# A nanobody against a bacterial STAS domain

The starting design is a 120-residue nanobody that lies across a partly hydrophobic face of a STAS domain-containing protein from Verrucomicrobiota. All structures and outcomes described here are predictions from models, untested by experiment.

Target: MKHKLENNQLSIFVEEDLLSTNVQEIRAHLEAAFSELKANAHVIVDITKCKIIDSQGLNLLIGLYKESTKKSASFKVIGCSPANLRLFSIFKLKERFGITE

Starting design: QVQLQESGGGLVQAGGSLRLSCAASGSILSIYRTDWDRQAPGKQRELVATILSGGLIGYADSVKGRFTISRDNAKNTVYLQMNSLKPEDTAVYYCNALALIRGGHRDRYWGQGTQVTVSS

Predicted complex (target, then binder):
Amino acid sequence: MKHKLENNQLSIFVEEDLLSTNVQEIRAHLEAAFSELKANAHVIVDITKCKIIDSQGLNLLIGLYKESTKKSASFKVIGCSPANLRLFSIFKLKERFGITE
Amino acid sequence: QVQLQESGGGLVQAGGSLRLSCAASGSILSIYRTDWDRQAPGKQRELVATILSGGLIGYADSVKGRFTISRDNAKNTVYLQMNSLKPEDTAVYYCNALALIRGGHRDRYWGQGTQVTVSS
Repeated sequence: MKHKLENNQLSIFVEEDLLSTNVQEIRAHLEAAFSELKANAHVIVDITKCKIIDSQGLNLLIGLYKESTKKSASFKVIGCSPANLRLFSIFKLKERFGITE
Repeated sequence: QVQLQESGGGLVQAGGSLRLSCAASGSILSIYRTDWDRQAPGKQRELVATILSGGLIGYADSVKGRFTISRDNAKNTVYLQMNSLKPEDTAVYYCNALALIRGGHRDRYWGQGTQVTVSS
């Protein structure tokens, strides 16, 4: 996983599947970046390389959305596969994740 | 190879119940997600229910409260309990799974489908 914070935008590049085996490390690495966000920041999570999201992976994304909202930052997930879009749709997450029809 | 076999479909009166099974076999290391889809004649396939390997479960609004998805890990089988069935539930029901197989390959696998017909 890589990230950069430039011009009040936090870009997160997920380079692997989001599974119970890695979500704790991902949360830990992002904690400092989130603490540095200012109001009206933009958080973008790119999951282009992520094929599979299990329950803990989905809970991670929901947690990032909630942390962004607490900081008054926008939140968007991009690079979604068709399988990921079906998942987000059935859990009613497309609006929260900034996924437009 | 992974094979998914659905069973439990049939003809049932409105208000009745059916339990569908999706049994997975083959060179499976892990199943990350199992979905039930359905397709009625002349309609697009729709996702009905999903169960993720951490236990999160989702349902389409049209079936929430009437359908229950569950999993028996010992049998590599996922179930869809369908209660209070309506004529609009008539469709072919397909299971599909996102799985890791031997050799590290991750892919989606589909069953052949089972017919559910609900008469009024």

Numbering runs sequentially along each chain, without an antibody scheme. The binder's CDR2 residues T50, L52 and L56 cover a patch that includes target S55, L58, L87, I90 and F91, while Y32 in CDR1 rests on target L19 and I52. Salt bridges join binder D35 and D37 to target R86, binder D61 to target K92, and binder R106 to target D17. Each step makes replacements in the binder, starting from the baseline, the best design so far.

1. D35L/T50S/G54V/Y59H alters an aspartate paired with target R86, a threonine against target I90 and F91, and two marginal contacts. Scored against the target, the variant shows a large loss in predicted affinity. It has no reliable placement, so no single replacement can be blamed.

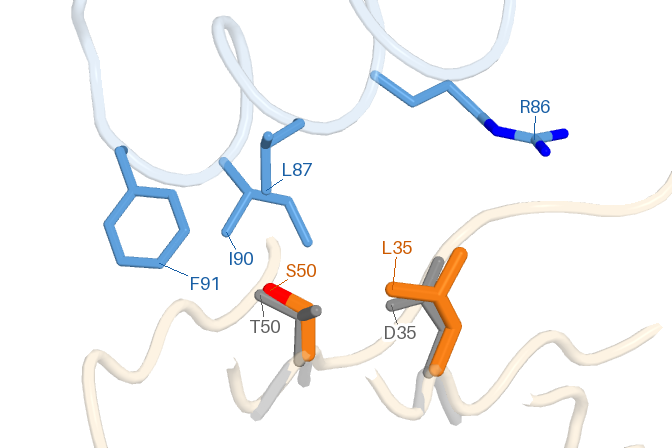
T50S and D35L near target R86, L87, I90 and F91, with old side chains gray, new ones orange and target residues blue. The close-ups each come from a single predicted structure, whose polar contacts are dashed; the text counts only contacts that most of the models share.

2. T34N/L52S/G54S/I101D changes L52, which lies against target D54, S55, L87 and F91, and three residues with little or no contact. The mutations severely compromise predicted affinity. No dependable complex emerges; the loss of leucine's nonpolar bulk is one possible cause.

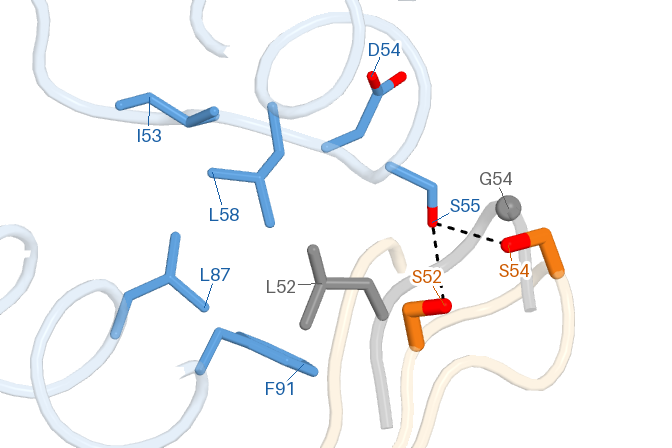
L52S and G54S near target D54, S55, L87 and F91.

3. Y32I/D35Y/I57L/Y59R replaces the tyrosine on target L19 and I52, an aspartate bridging to target R86, and two peripheral residues. The variant is predicted to associate far less readily than the baseline. I32 shifts to target D54, the D35 bridge disappears, and L56 loses its backbone hydrogen bond to target S55. New hydrogen bonds from R33 and R59 apparently cannot compensate.

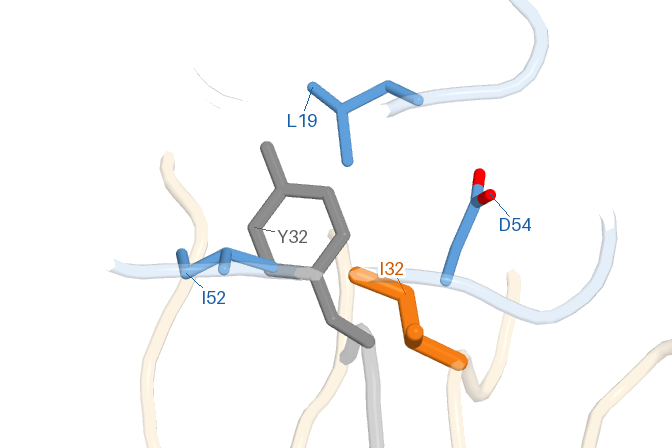
Y32I with target L19, I52 and D54.

4. L52M/G55S/L56S/Y59F changes two slight contacts and both CDR2 leucines, including L56 on target S55, L58 and F91. The computed result is a large loss in affinity. M52 misses target L87, S56 retains only target F91, and the D35 bridge opens. Poorer coverage of the hydrophobic patch probably contributes.

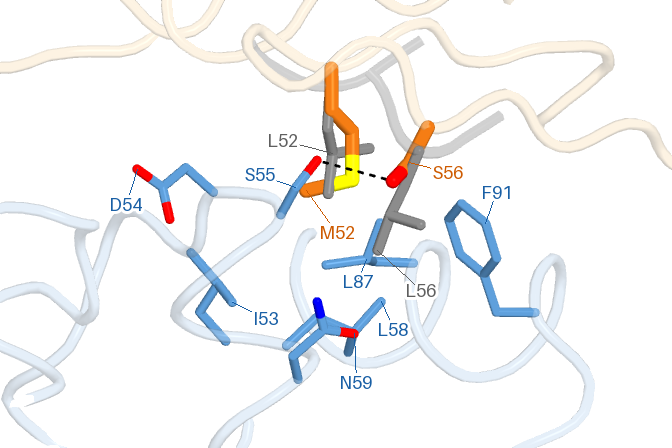
L52M and L56S with target S55, L58, L87 and F91.

5. L52I/S53I/G55N/Y59F alters the leucine spanning target D54, S55, L87 and F91, along with three residues that graze the surface. These mutations sharply weaken modelled binding. I52 keeps only target D54 and F91, I53 meets target D54, and L56 loses its hydrogen bond. Side-chain shape may matter as well as hydrophobicity.

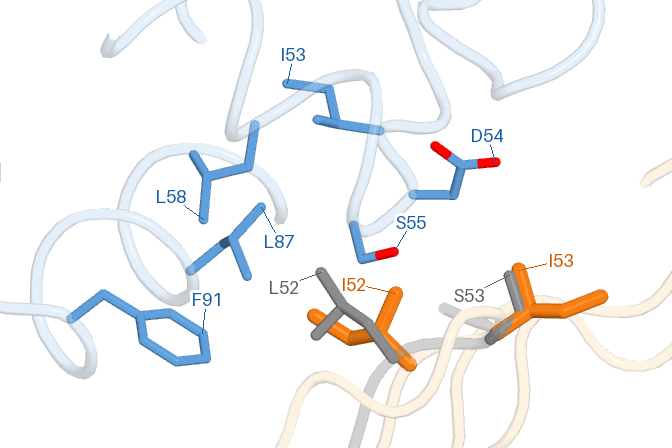
L52I and S53I with target D54, S55, L87 and F91.

6. L52D changes that same leucine alone. The variant is expected to bind far less readily than the baseline. D52 hydrogen-bonds to the backbone of target S55 but abandons target L87 and F91, while L56 loses its hydrogen bond and its contact with target L58. A carboxylate seems a poor substitute for a leucine in this nonpolar setting.

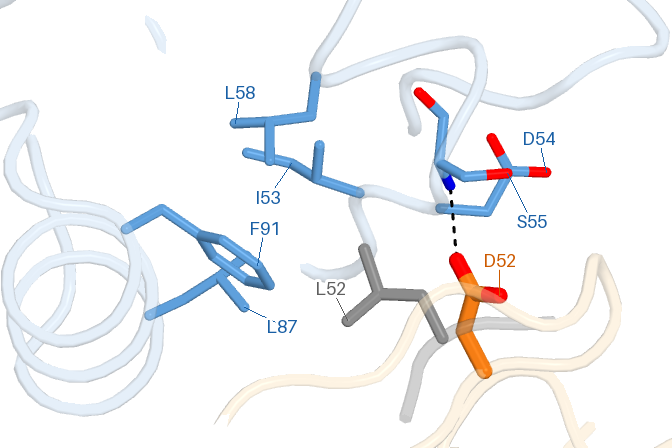
L52D with target S55, L58, L87 and F91.

7. G54H/G58I/Y59H/R108L replaces three residues that brush target S55, I90, F91 or K92, and an arginine near the like-charged target R86. Predicted affinity shows a large loss. The binder finds no convincing orientation, so contacts offer no explanation, though enlarging two glycines could strain CDR2.

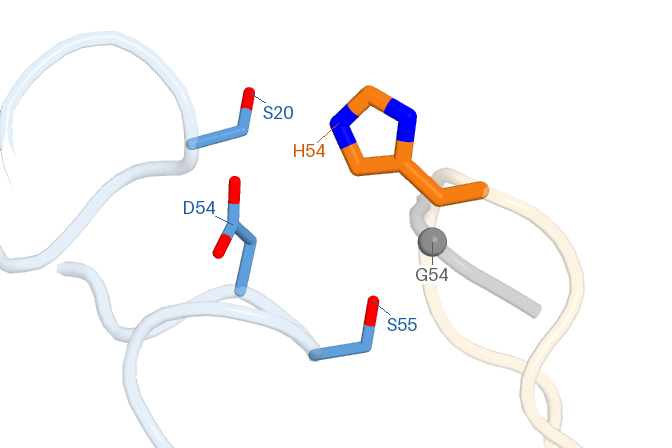
G54H near target S20, D54 and S55.

8. R33I/L56Y/Y59M/N96D changes R33, which hydrogen-bonds to the backbone of target A83 and touches target L87, together with L56 on the hydrophobic patch and two minor contacts. The mutations compromise predicted affinity. Y56 preserves the leucine's contacts and adds target N59, but I33 only grazes target I53. The individual effects cannot be separated.

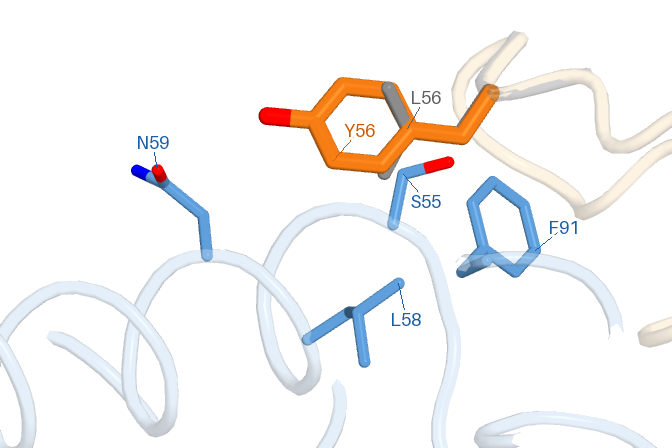
L56Y with target S55, L58, N59 and F91.

9. Y32L/L52I/S53L/R106Y alters the residues on target L19 and L87, a serine beside target D54 and S55, and the arginine paired with target D17. The variant is predicted to associate less readily than the baseline. Those L19, L87 and D17 contacts all go, which may outweigh new backbone hydrogen bonds from I52 and L53 to target S55.

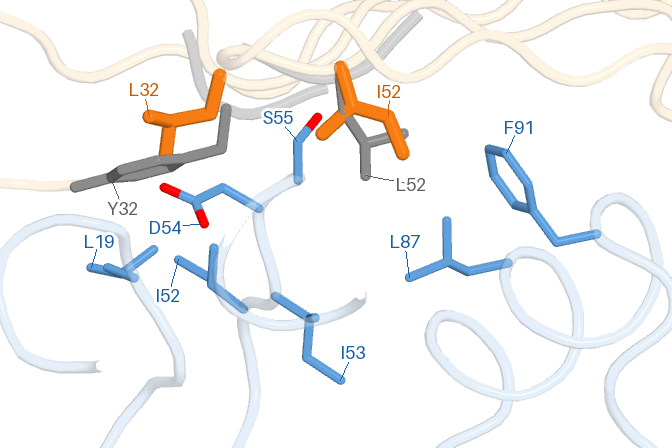
L52I and Y32L with target L19, I52, L87 and F91.

10. T50S removes a methyl group from the threonine against target I90 and F91. There is essentially no change in predicted affinity, and the starting design remains the baseline. S50 keeps target I90 but loses target F91, while the Y59 backbone gains a hydrogen bond to target K92. The methyl group appears dispensable.

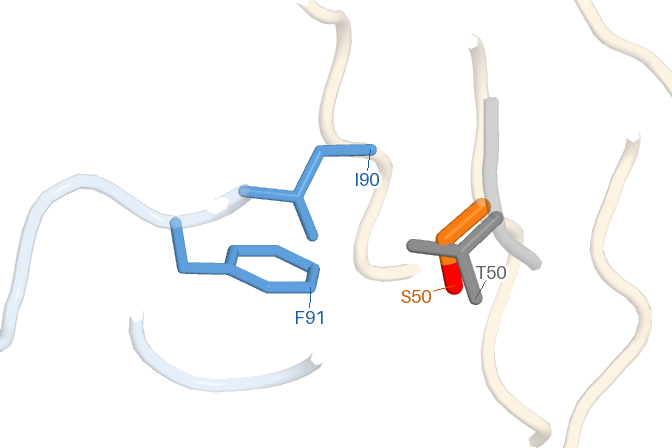
T50S with target I90 and F91.

11. L52T shortens the leucine that reaches target L87 and F91. The mutation greatly compromises predicted affinity. No trustworthy binding geometry results. Together with L52D, this suggests that the interface depends on leucine's nonpolar reach.

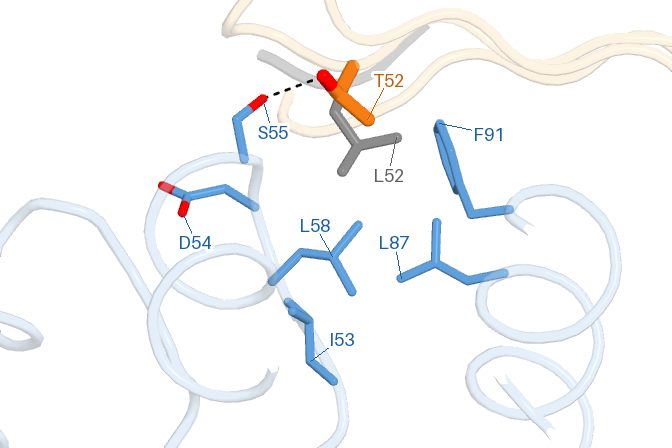
L52T near target S55, L87 and F91.

12. D35Y/L52H/N96D/R108Y changes the same leucine and three residues near target R86, including the salt-bridging D35. Association is predicted to be far less ready than for the baseline. The placement is again uncertain. Losing L52 might suffice, but the other replacements could contribute.

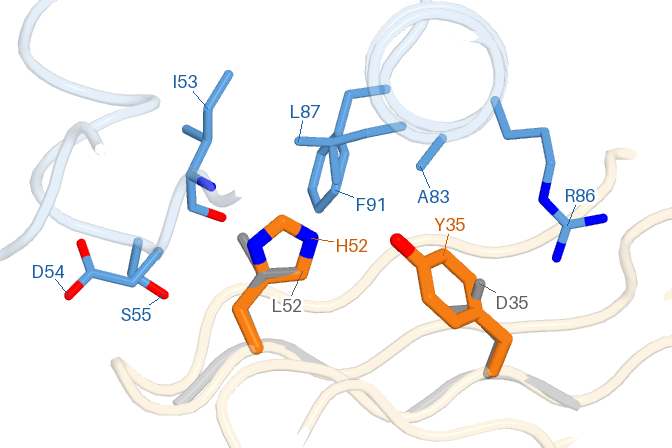
L52H and D35Y, overlaid on the earlier design's pose, with target R86, L87 and F91.

13. G58R adds a long, charged side chain where glycine skims target I90 and F91. The variant shows a loss in computed affinity. R58 lies more closely against both, so lost contacts do not explain the result. Placing charge on a nonpolar surface, or restricting the backbone, may be the cost.

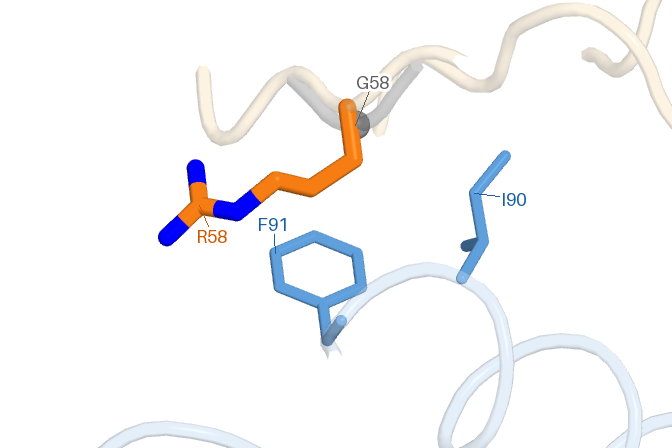
G58R with target I90 and F91.

14. R33L/D35F/S53R/L98R replaces the arginine on target A83 and L87, an aspartate paired with target R86, the serine beside target D54 and S55, and a leucine without stable contact. The mutations boost predicted affinity, and all four enter the new baseline. R53 forms a salt bridge with target D54 and backbone hydrogen bonds to target S55. L33 keeps target L87 without placing a positive charge near target R86, while F35 lightly touches both. R98 hydrogen-bonds to the backbone of target K51, and L52 gains contact with target L58 and a hydrogen bond to target S55. Better charge matching is a plausible reason, although no replacement is tested alone.

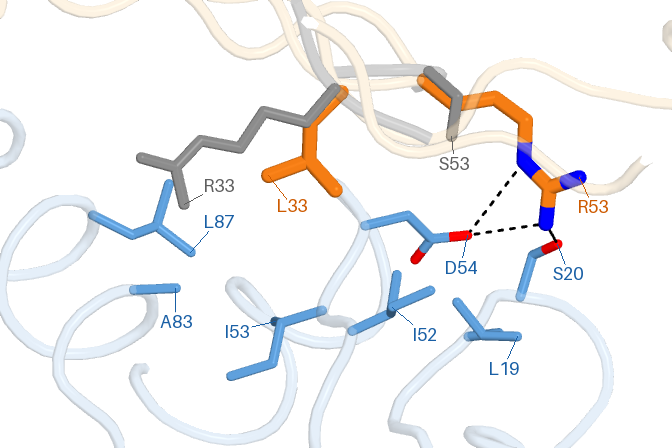
S53R and R33L with target I53, D54, A83 and L87.

15. Y32D replaces the aromatic ring on target L19 and I52. The variant is predicted to associate far less readily than the new baseline. D32 retains only target I52, and L33 loses target L87. As with isoleucine and leucine earlier, target L19 goes uncovered, suggesting that the ring's reach matters.

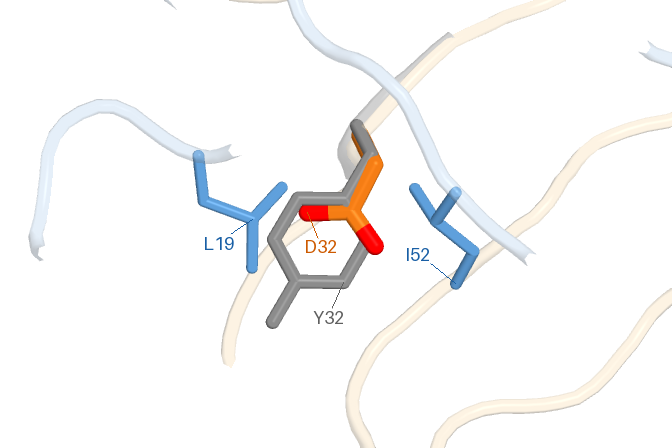
Y32D with target L19 and I52.

16. G54E replaces the glycine that brushes target S55. The result is a large loss in predicted affinity. E54 hydrogen-bonds to the backbone of target S55 but sits near the like-charged target D54, and L52 and R53 each lose a hydrogen bond to target S55. Repulsion may contribute, but every variant with a side chain here fares poorly, which hints at crowding or backbone strain.

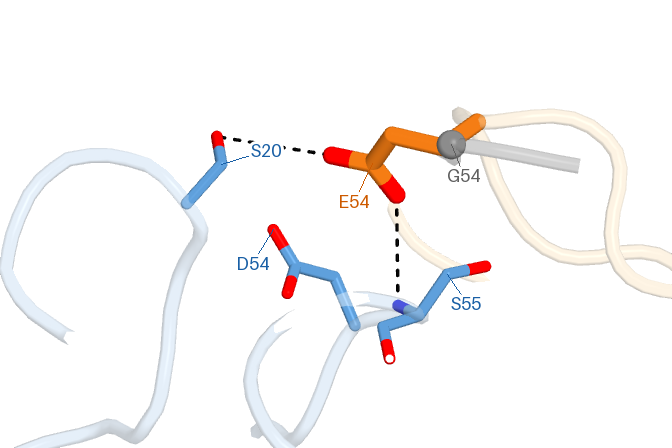
G54E with target S20, D54 and S55.

17. L33W enlarges the residue touching target L87. The mutation boosts predicted affinity and is carried forward. W33 only grazes target I52 and I53, while F35 settles onto target L87 and the Y59 backbone hydrogen-bonds to target K92. L52 gives up its recently gained contacts. The tryptophan's own contacts hardly explain the gain, which may come from repositioning its neighbors.

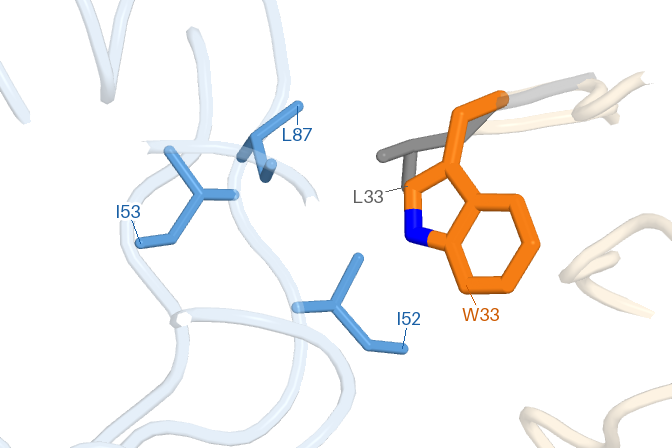
L33W with target I52, I53 and L87.

The best design overall is R33W/D35F/S53R/L98R, which has a confidently modelled interface and is predicted to bind far better than the starting design.

Final design: QVQLQESGGGLVQAGGSLRLSCAASGSILSIYWTFWDRQAPGKQRELVATILRGGLIGYADSVKGRFTISRDNAKNTVYLQMNSLKPEDTAVYYCNARALIRGGHRDRYWGQGTQVTVSS

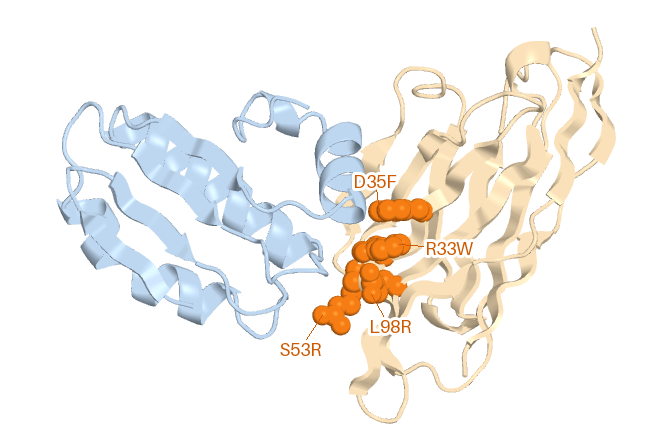
The final complex, with the target pale blue, the binder pale orange and side chains that differ from the start as orange spheres.

Against this target, the predictions favor nonpolar coverage of the helical patch, bordered by complementary charges. Binder L52 and L56 cover target S55, L58, L87 and F91, supported by F35, L47 and a small residue at position 50. Y32 supplies a ring for target L19 and I52, and tryptophan is preferred to leucine at binder position 33. Binder R53 and R106 pair with target D54 and D17, while binder D37 and D61 pair with target R86 and K92. The CDR2 backbone hydrogen-bonds to target S55. The predictions disfavor small polar or acidic replacements for binder L52, aspartate at binder position 32, and large charged side chains in place of binder G54 or G58.